Scientist: The target is the response regulator PleD from Planctomycetia: MSDSTLPEGTHRILIADDNVANRELLEAYLAEIDCEIETSVDGQDTLDKIASFEPDVVLLDVMMPKLSGFEVCKQIKDNPDTSHVMVFVDVSNAFAMP

The starting antibody Fv, numbered sequentially along each chain, is: VH: EVQLVESGAEVKKPGSSVKVSCKASGGSFSLHLYSWVRQAPGQGLEWMGGIFPLIGQANYAQKFQGRVTITADRSTSTVYMELSGLRSEDTAVYYCARNGLTRGLPGITLWGRGTLVTVSS VL: QSVLTQPPSASGTPGQRVTISCSGSSSNIGSRHVYWYQQLPGTAPKLLIYRNNKRPSGVPDRFSGSKSGTSASLAISGLRSEDEADYYCATHLDNPIAIVFGGGTKLTVL

Colleague: Every structure and outcome here comes from prediction, not measurement.

Scientist: What happens with phenylalanine in place of heavy Ser28, leucine in place of heavy Gly104 and tryptophan in place of light Tyr50?

Colleague: That variant comes out behind the starting design, our reference. Light Tyr50 originally rests against target Leu6, while the other positions contribute little. With these larger side chains, the antibody cannot be placed reliably.

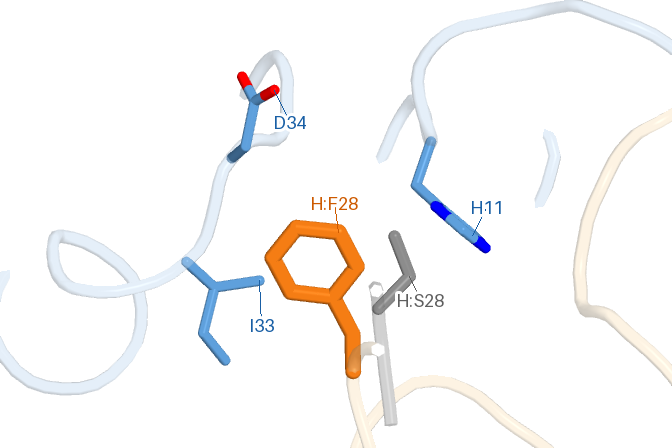
Phenylalanine in place of heavy Ser28, with the old side chain gray, the new orange, and target His11, Ile33 and Asp34 blue. Each close-up shows one of several predicted models, with close polar atoms joined by dashes; the text counts only contacts that most of the models share.

Scientist: And tyrosine in place of both heavy Ile55 and Gly104, with methionine in place of heavy Pro106?

Colleague: The prediction puts it behind. The antibody shifts, and heavy Tyr55 keeps target Phe88 and Val91 but loses Phe95, perhaps fitting that hydrophobic patch less well. Heavy Met106 gives up target Leu6.

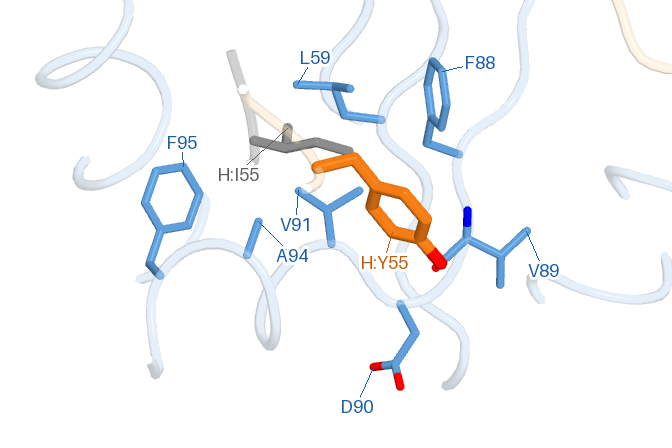
Tyrosine in place of heavy Ile55, with target Phe88, Val91 and Phe95.

Scientist: Alanine in place of both heavy Leu54 and Ile55, plus threonine in place of light Ser57?

Colleague: Far behind, with no dependable placement. The original heavy pair covers target Leu30, Phe88, Val91 and Phe95, and alanines are probably too short to do so.

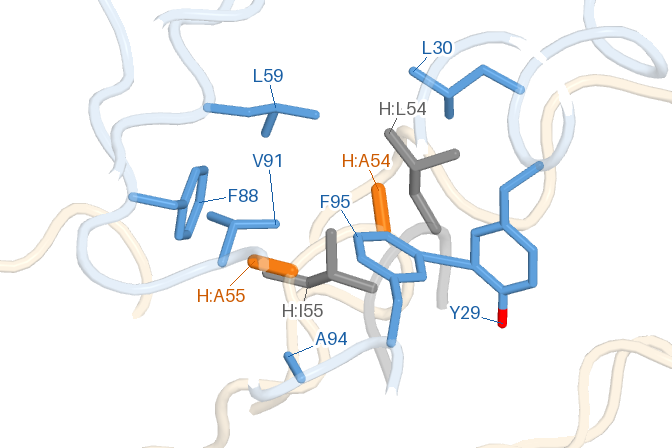
Alanine in place of heavy Leu54 and Ile55, with target Leu30, Phe88 and Phe95.

Scientist: What about arginine in place of heavy Leu33 and tryptophan in place of heavy Thr109?

Colleague: It comes out far behind. The old residues meet target Met86 and Leu6, respectively. Charge or bulk may disturb those nonpolar contacts, but the new arrangement is uncertain.

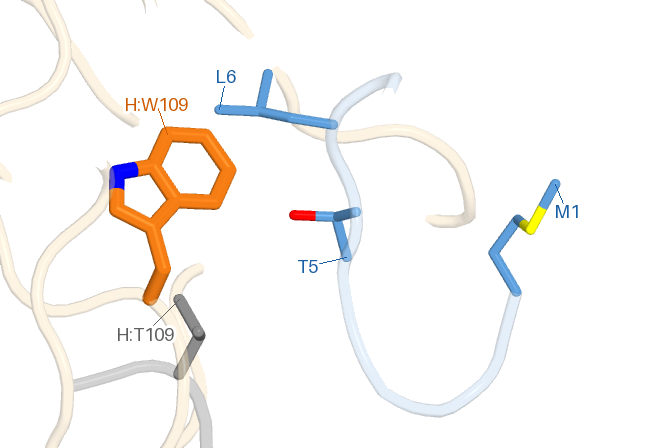
Tryptophan in place of heavy Thr109, with target Met1, Thr5 and Leu6.

Scientist: Tyrosine in place of heavy Leu54 and phenylalanine in place of light His33?

Colleague: This also falls far behind. Heavy Leu54 fits against target Leu30, whereas light His33 only grazes the target. Tyrosine might crowd that fit, though there is no trustworthy structure to check.

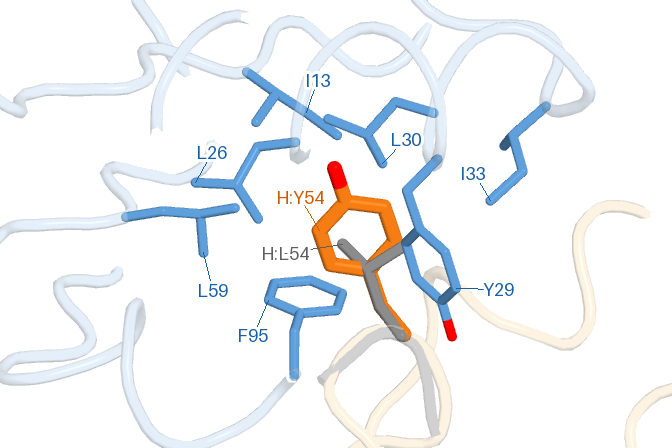
Tyrosine in place of heavy Leu54, overlaid on the reference pose, with target Leu30 and Phe95.

Scientist: Glutamine in place of heavy Phe52 and aspartate in place of heavy Gly104?

Colleague: Far behind in the prediction, and its placement is unresolved. Heavy Phe52 lies against target Phe88, an aromatic contact that polar glutamine probably replaces poorly. The aspartate may also matter.

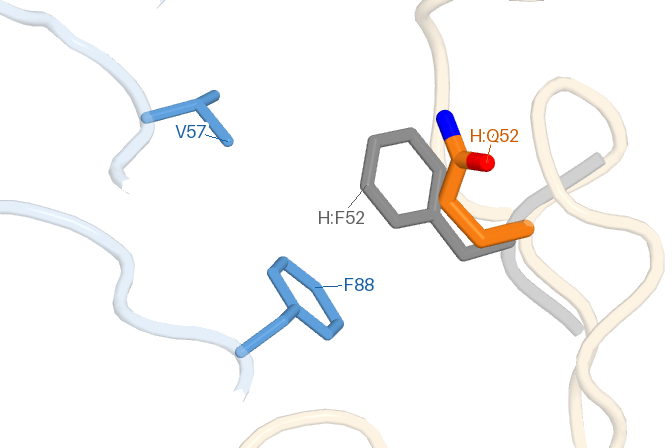
Glutamine in place of heavy Phe52, overlaid on the reference pose, with target Val57 and Phe88.

Scientist: How about threonine in place of heavy Gln57 and glycine in place of light Pro96?

Colleague: That lands far behind, without a reliable pose. Heavy Gln57 makes only glancing contact, but light Pro96 sits against target Met86 and Phe88. Glycine removes its ring and may loosen the loop.

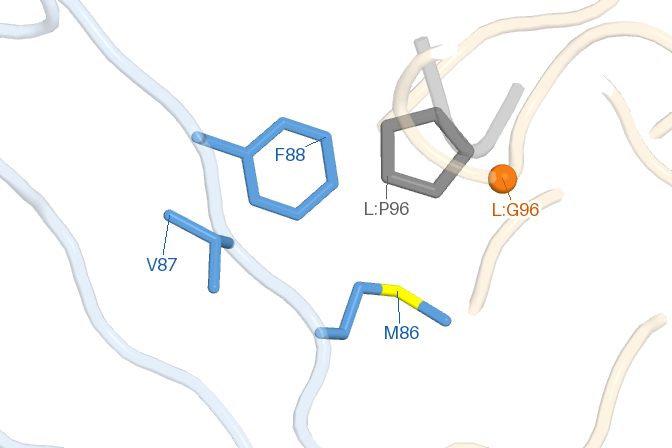
Glycine in place of light Pro96, with target Met86, Val87 and Phe88.

Scientist: And glycine in place of both light His33 and Pro96?

Colleague: It comes out behind. Light Gly96 loses target Phe88 and merely brushes Lys77 and Met86, while light Gly33 makes no lasting contact. Both variants lacking this proline suggest it is useful, though neither isolates it.

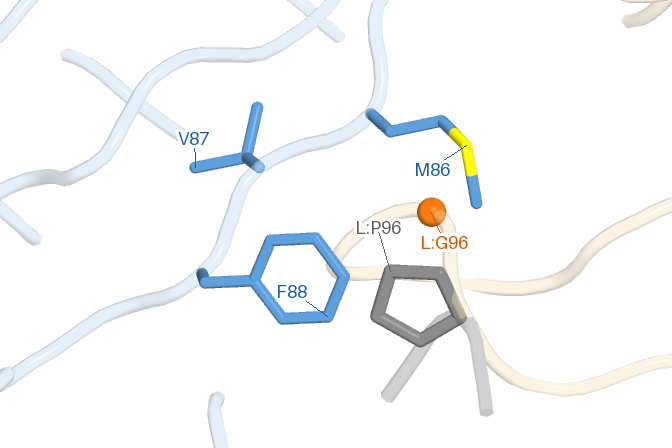
Glycine in place of light Pro96, alongside target Met86, Val87 and Phe88.

Scientist: Valine in place of heavy Ile55, lysine in place of heavy Thr102 and phenylalanine in place of light Ile97?

Colleague: This comes out far ahead in the prediction and becomes the reference, carrying all three substitutions forward. Where threonine simply touches target His11 and Asp56, heavy Lys102 forms a salt bridge with Asp56 and hydrogen bonds to Glu8 and the Thr10 backbone. A long, positive side chain plausibly suits that acidic patch.

Heavy Val55 retains the hydrophobic contacts, and light Phe97 trades target Phe88 for Met86. The antibody also shifts, with heavy Gln57 gaining a hydrogen bond to the target Val89 backbone, so lysine cannot take sole credit.

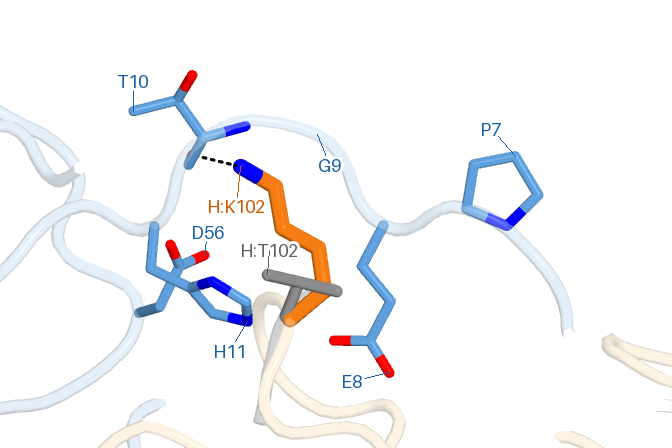
Lysine in place of heavy Thr102, with target Glu8, Thr10 and Asp56.

Scientist: What of proline in place of both heavy Leu33 and Thr109, with phenylalanine in place of heavy Leu101?

Colleague: Far behind the new reference. Heavy Phe101 loses leucine's contact with target Val57 and its backbone hydrogen bond to Glu8. The prolines preserve the old contacts, but the pose moves, possibly because they constrain the loops.

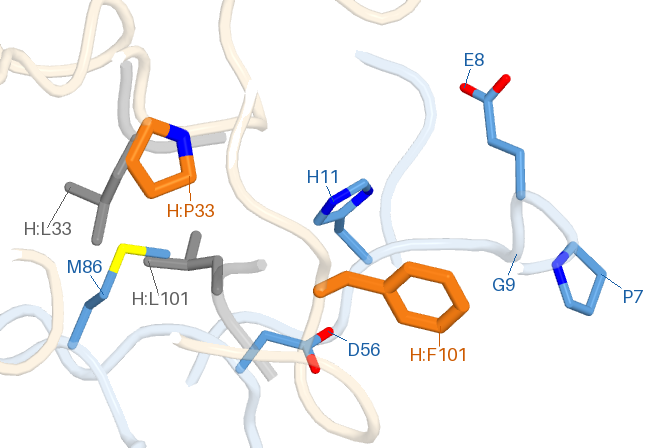
Phenylalanine in place of heavy Leu101 and proline in place of heavy Leu33, with the reference overlaid on the new pose, beside target Glu8, His11 and Met86.

Scientist: Serine in place of heavy Arg103 and arginine in place of heavy Gly104?

Colleague: The variant falls far behind. Serine still meets target His84, and heavy position 104 remains unengaged, so local contacts don't explain it. Elsewhere, light Phe97 loses target Met86 and heavy Leu31 loses target Cys35.

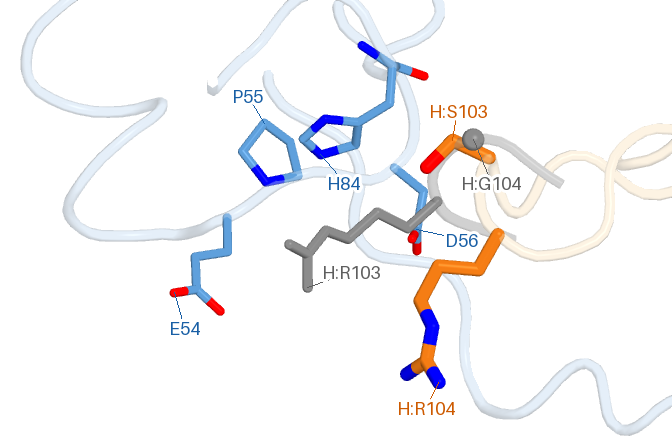
Serine in place of heavy Arg103 and arginine in place of heavy Gly104, with target Asp56 and His84.

Scientist: Lysine in place of heavy Gly104 and asparagine in place of heavy Pro106?

Colleague: It comes out about level, so the reference stays. Neither new residue holds a contact, suggesting that proline's contact with target Met86 is dispensable.

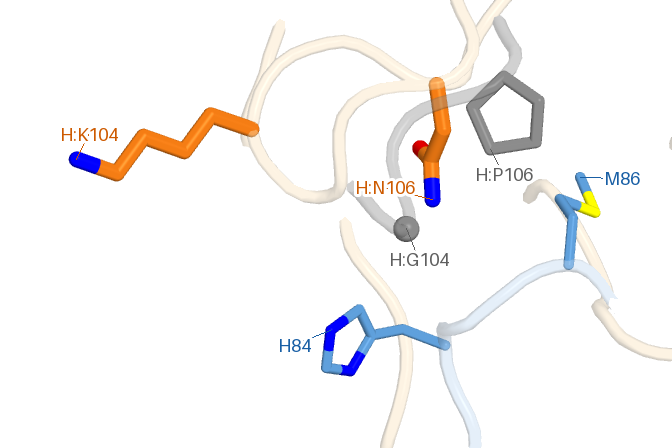
Lysine in place of heavy Gly104 and asparagine in place of heavy Pro106, with target His84 and Met86.

Scientist: Threonine in place of heavy Ser30, glycine in place of heavy Leu54 and asparagine in place of light Asp94?

Colleague: Far behind, with no clear placement. In the reference, heavy Leu54 touches target Leu30 and Phe95, and light Asp94 touches target His84 and Met86. Losing leucine's hydrophobic surface is a plausible cause.

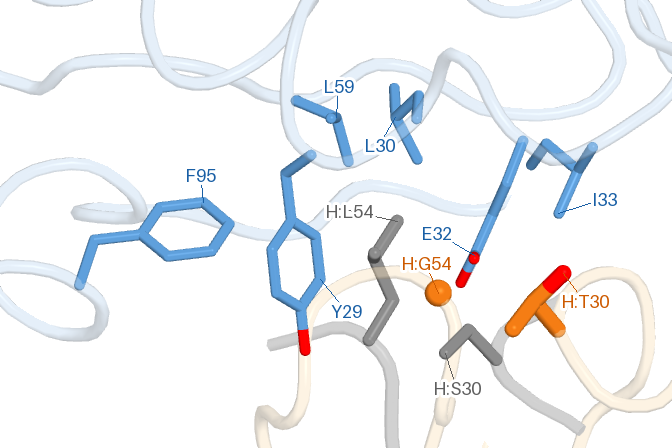
Glycine in place of heavy Leu54 and threonine in place of heavy Ser30, with target Leu30, Ile33 and Phe95.

Scientist: Within the heavy chain, arginine in place of Leu33, serine in place of Gly100 and lysine in place of Arg103?

Colleague: The prediction leaves it far behind. Those positions keep their contacts, so the cost may be indirect: losses elsewhere include heavy Gln57's hydrogen bond to target Val89 and heavy Leu101's contact with target Val57.

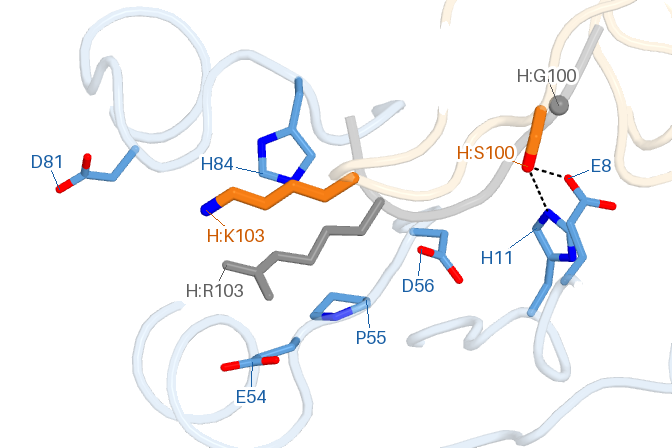
Lysine in place of heavy Arg103 and serine in place of heavy Gly100, with target Glu8 and His84.

Scientist: Isoleucine in place of heavy Gln57, tyrosine in place of heavy Pro106 and leucine in place of light Asp94?

Colleague: That comes out behind. Tyrosine adds hydrogen bonds to the target backbone at His84 and Met86. However, isoleucine cannot make glutamine's bond to target Val89, and leucine loses aspartate's contacts with target His84 and Met86. The losses apparently outweigh the gain.

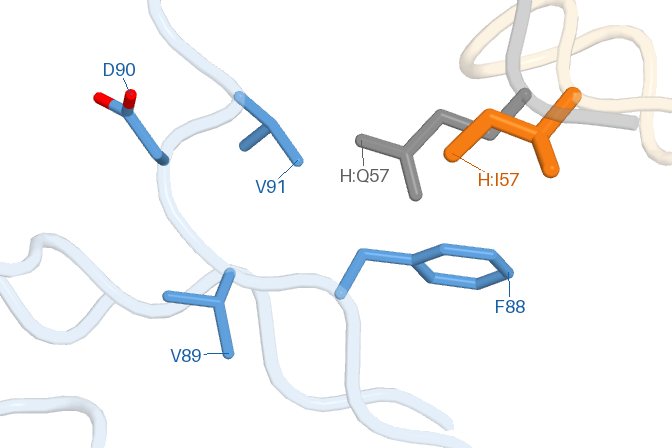
Isoleucine in place of heavy Gln57, with target Phe88 and Val89.

Scientist: Phenylalanine in place of heavy Ser28, methionine in place of heavy Phe52 and arginine in place of light Asp94?

Colleague: It ends up far behind, its pose uncertain. Methionine removes the ring lying against target Val57 and Phe88, and arginine reverses a charge beside target His84. Either could contribute.

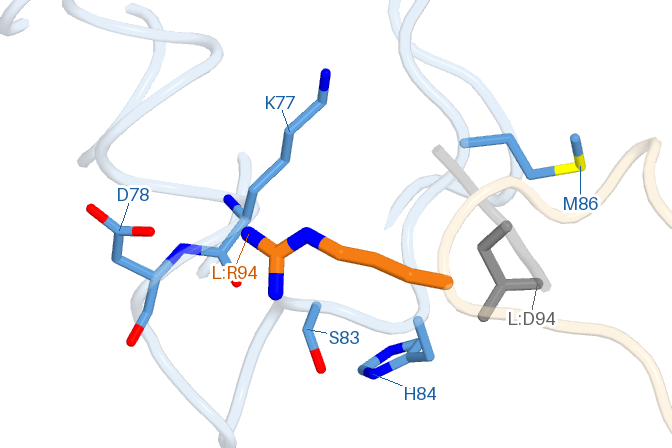
Arginine in place of light Asp94, overlaid on the reference pose, with target Lys77, His84 and Met86.

Scientist: Asparagine in place of heavy Gly56 and glycine in place of heavy Pro106?

Colleague: This variant comes out ahead, and both substitutions join the reference. Neither new residue steadily touches the target; proline's contact with target Met86 disappears, as does heavy Leu31's with target Cys35. The contacts don't explain the gain, though altered loop flexibility might.

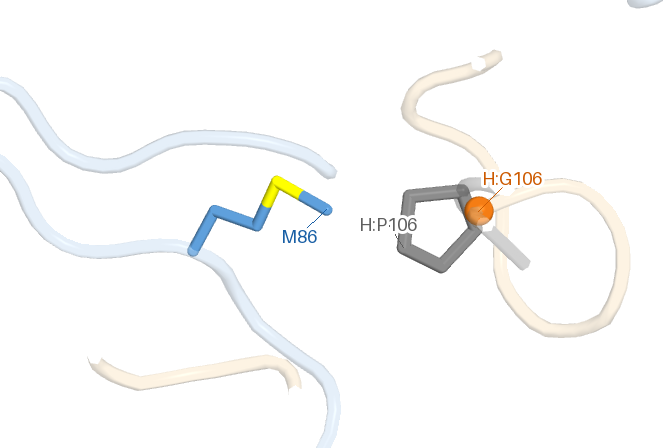
Glycine in place of heavy Pro106, with target Met86.

Scientist: In the heavy chain, leucine in place of Ser28, tryptophan in place of Leu33 and lysine in place of Arg103?

Colleague: Roughly even, leaving the reference unchanged. Leucine reaches target Asp34, tryptophan adds target Phe88 to Met86, and lysine keeps target His84, which light Asp94 loses. Added contact brings no clear predicted benefit here.

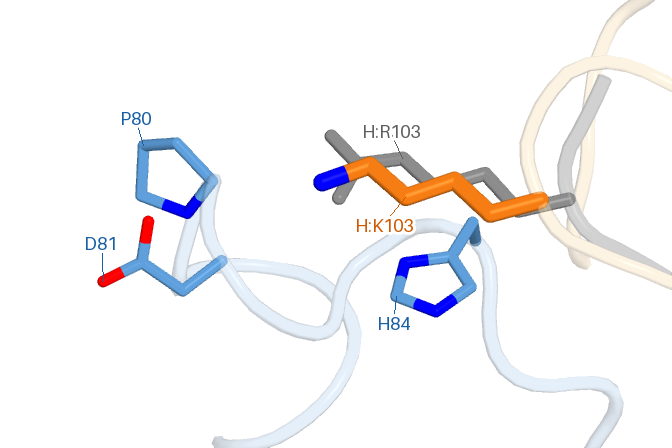
Lysine in place of heavy Arg103, with target Pro80, Asp81 and His84.

Scientist: Which design is best overall?

Colleague: The one carrying heavy Val55, Asn56, Lys102 and Gly106 with light Phe97. It comes out far ahead of the start, with a moderately confident predicted interface: VH: EVQLVESGAEVKKPGSSVKVSCKASGGSFSLHLYSWVRQAPGQGLEWMGGIFPLVNQANYAQKFQGRVTITADRSTSTVYMELSGLRSEDTAVYYCARNGLKRGLGGITLWGRGTLVTVSS VL: QSVLTQPPSASGTPGQRVTISCSGSSSNIGSRHVYWYQQLPGTAPKLLIYRNNKRPSGVPDRFSGSKSGTSASLAISGLRSEDEADYYCATHLDNPFAIVFGGGTKLTVL

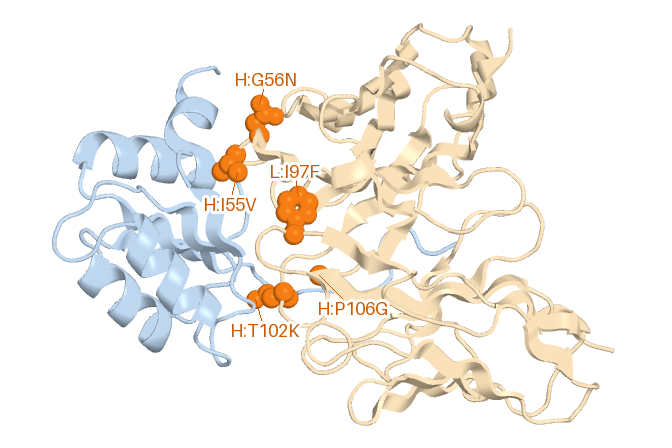
The final complex, with the target pale blue, the binder pale orange and substituted side chains as orange spheres.

Scientist: What does this target want from a binder?

Colleague: The predictions favor aromatic heavy Phe52 and aliphatic heavy Leu54 and Val55 against the target's hydrophobic Leu30, Val57, Phe88, Val91 and Phe95. They also favor positive heavy Lys102 beside target Asp56, leucines at heavy 33 and 101 against target Met86 and Val57, and a hydrogen-bonding side chain at heavy 57 for the target Val89 backbone. Heavy 106 needs no side chain.

Because substitutions come in groups, the cautions are inferences: avoid shrinking or enlarging heavy Leu54, removing the ring of heavy Phe52, putting arginine at heavy 33, or replacing light Asp94 or Pro96.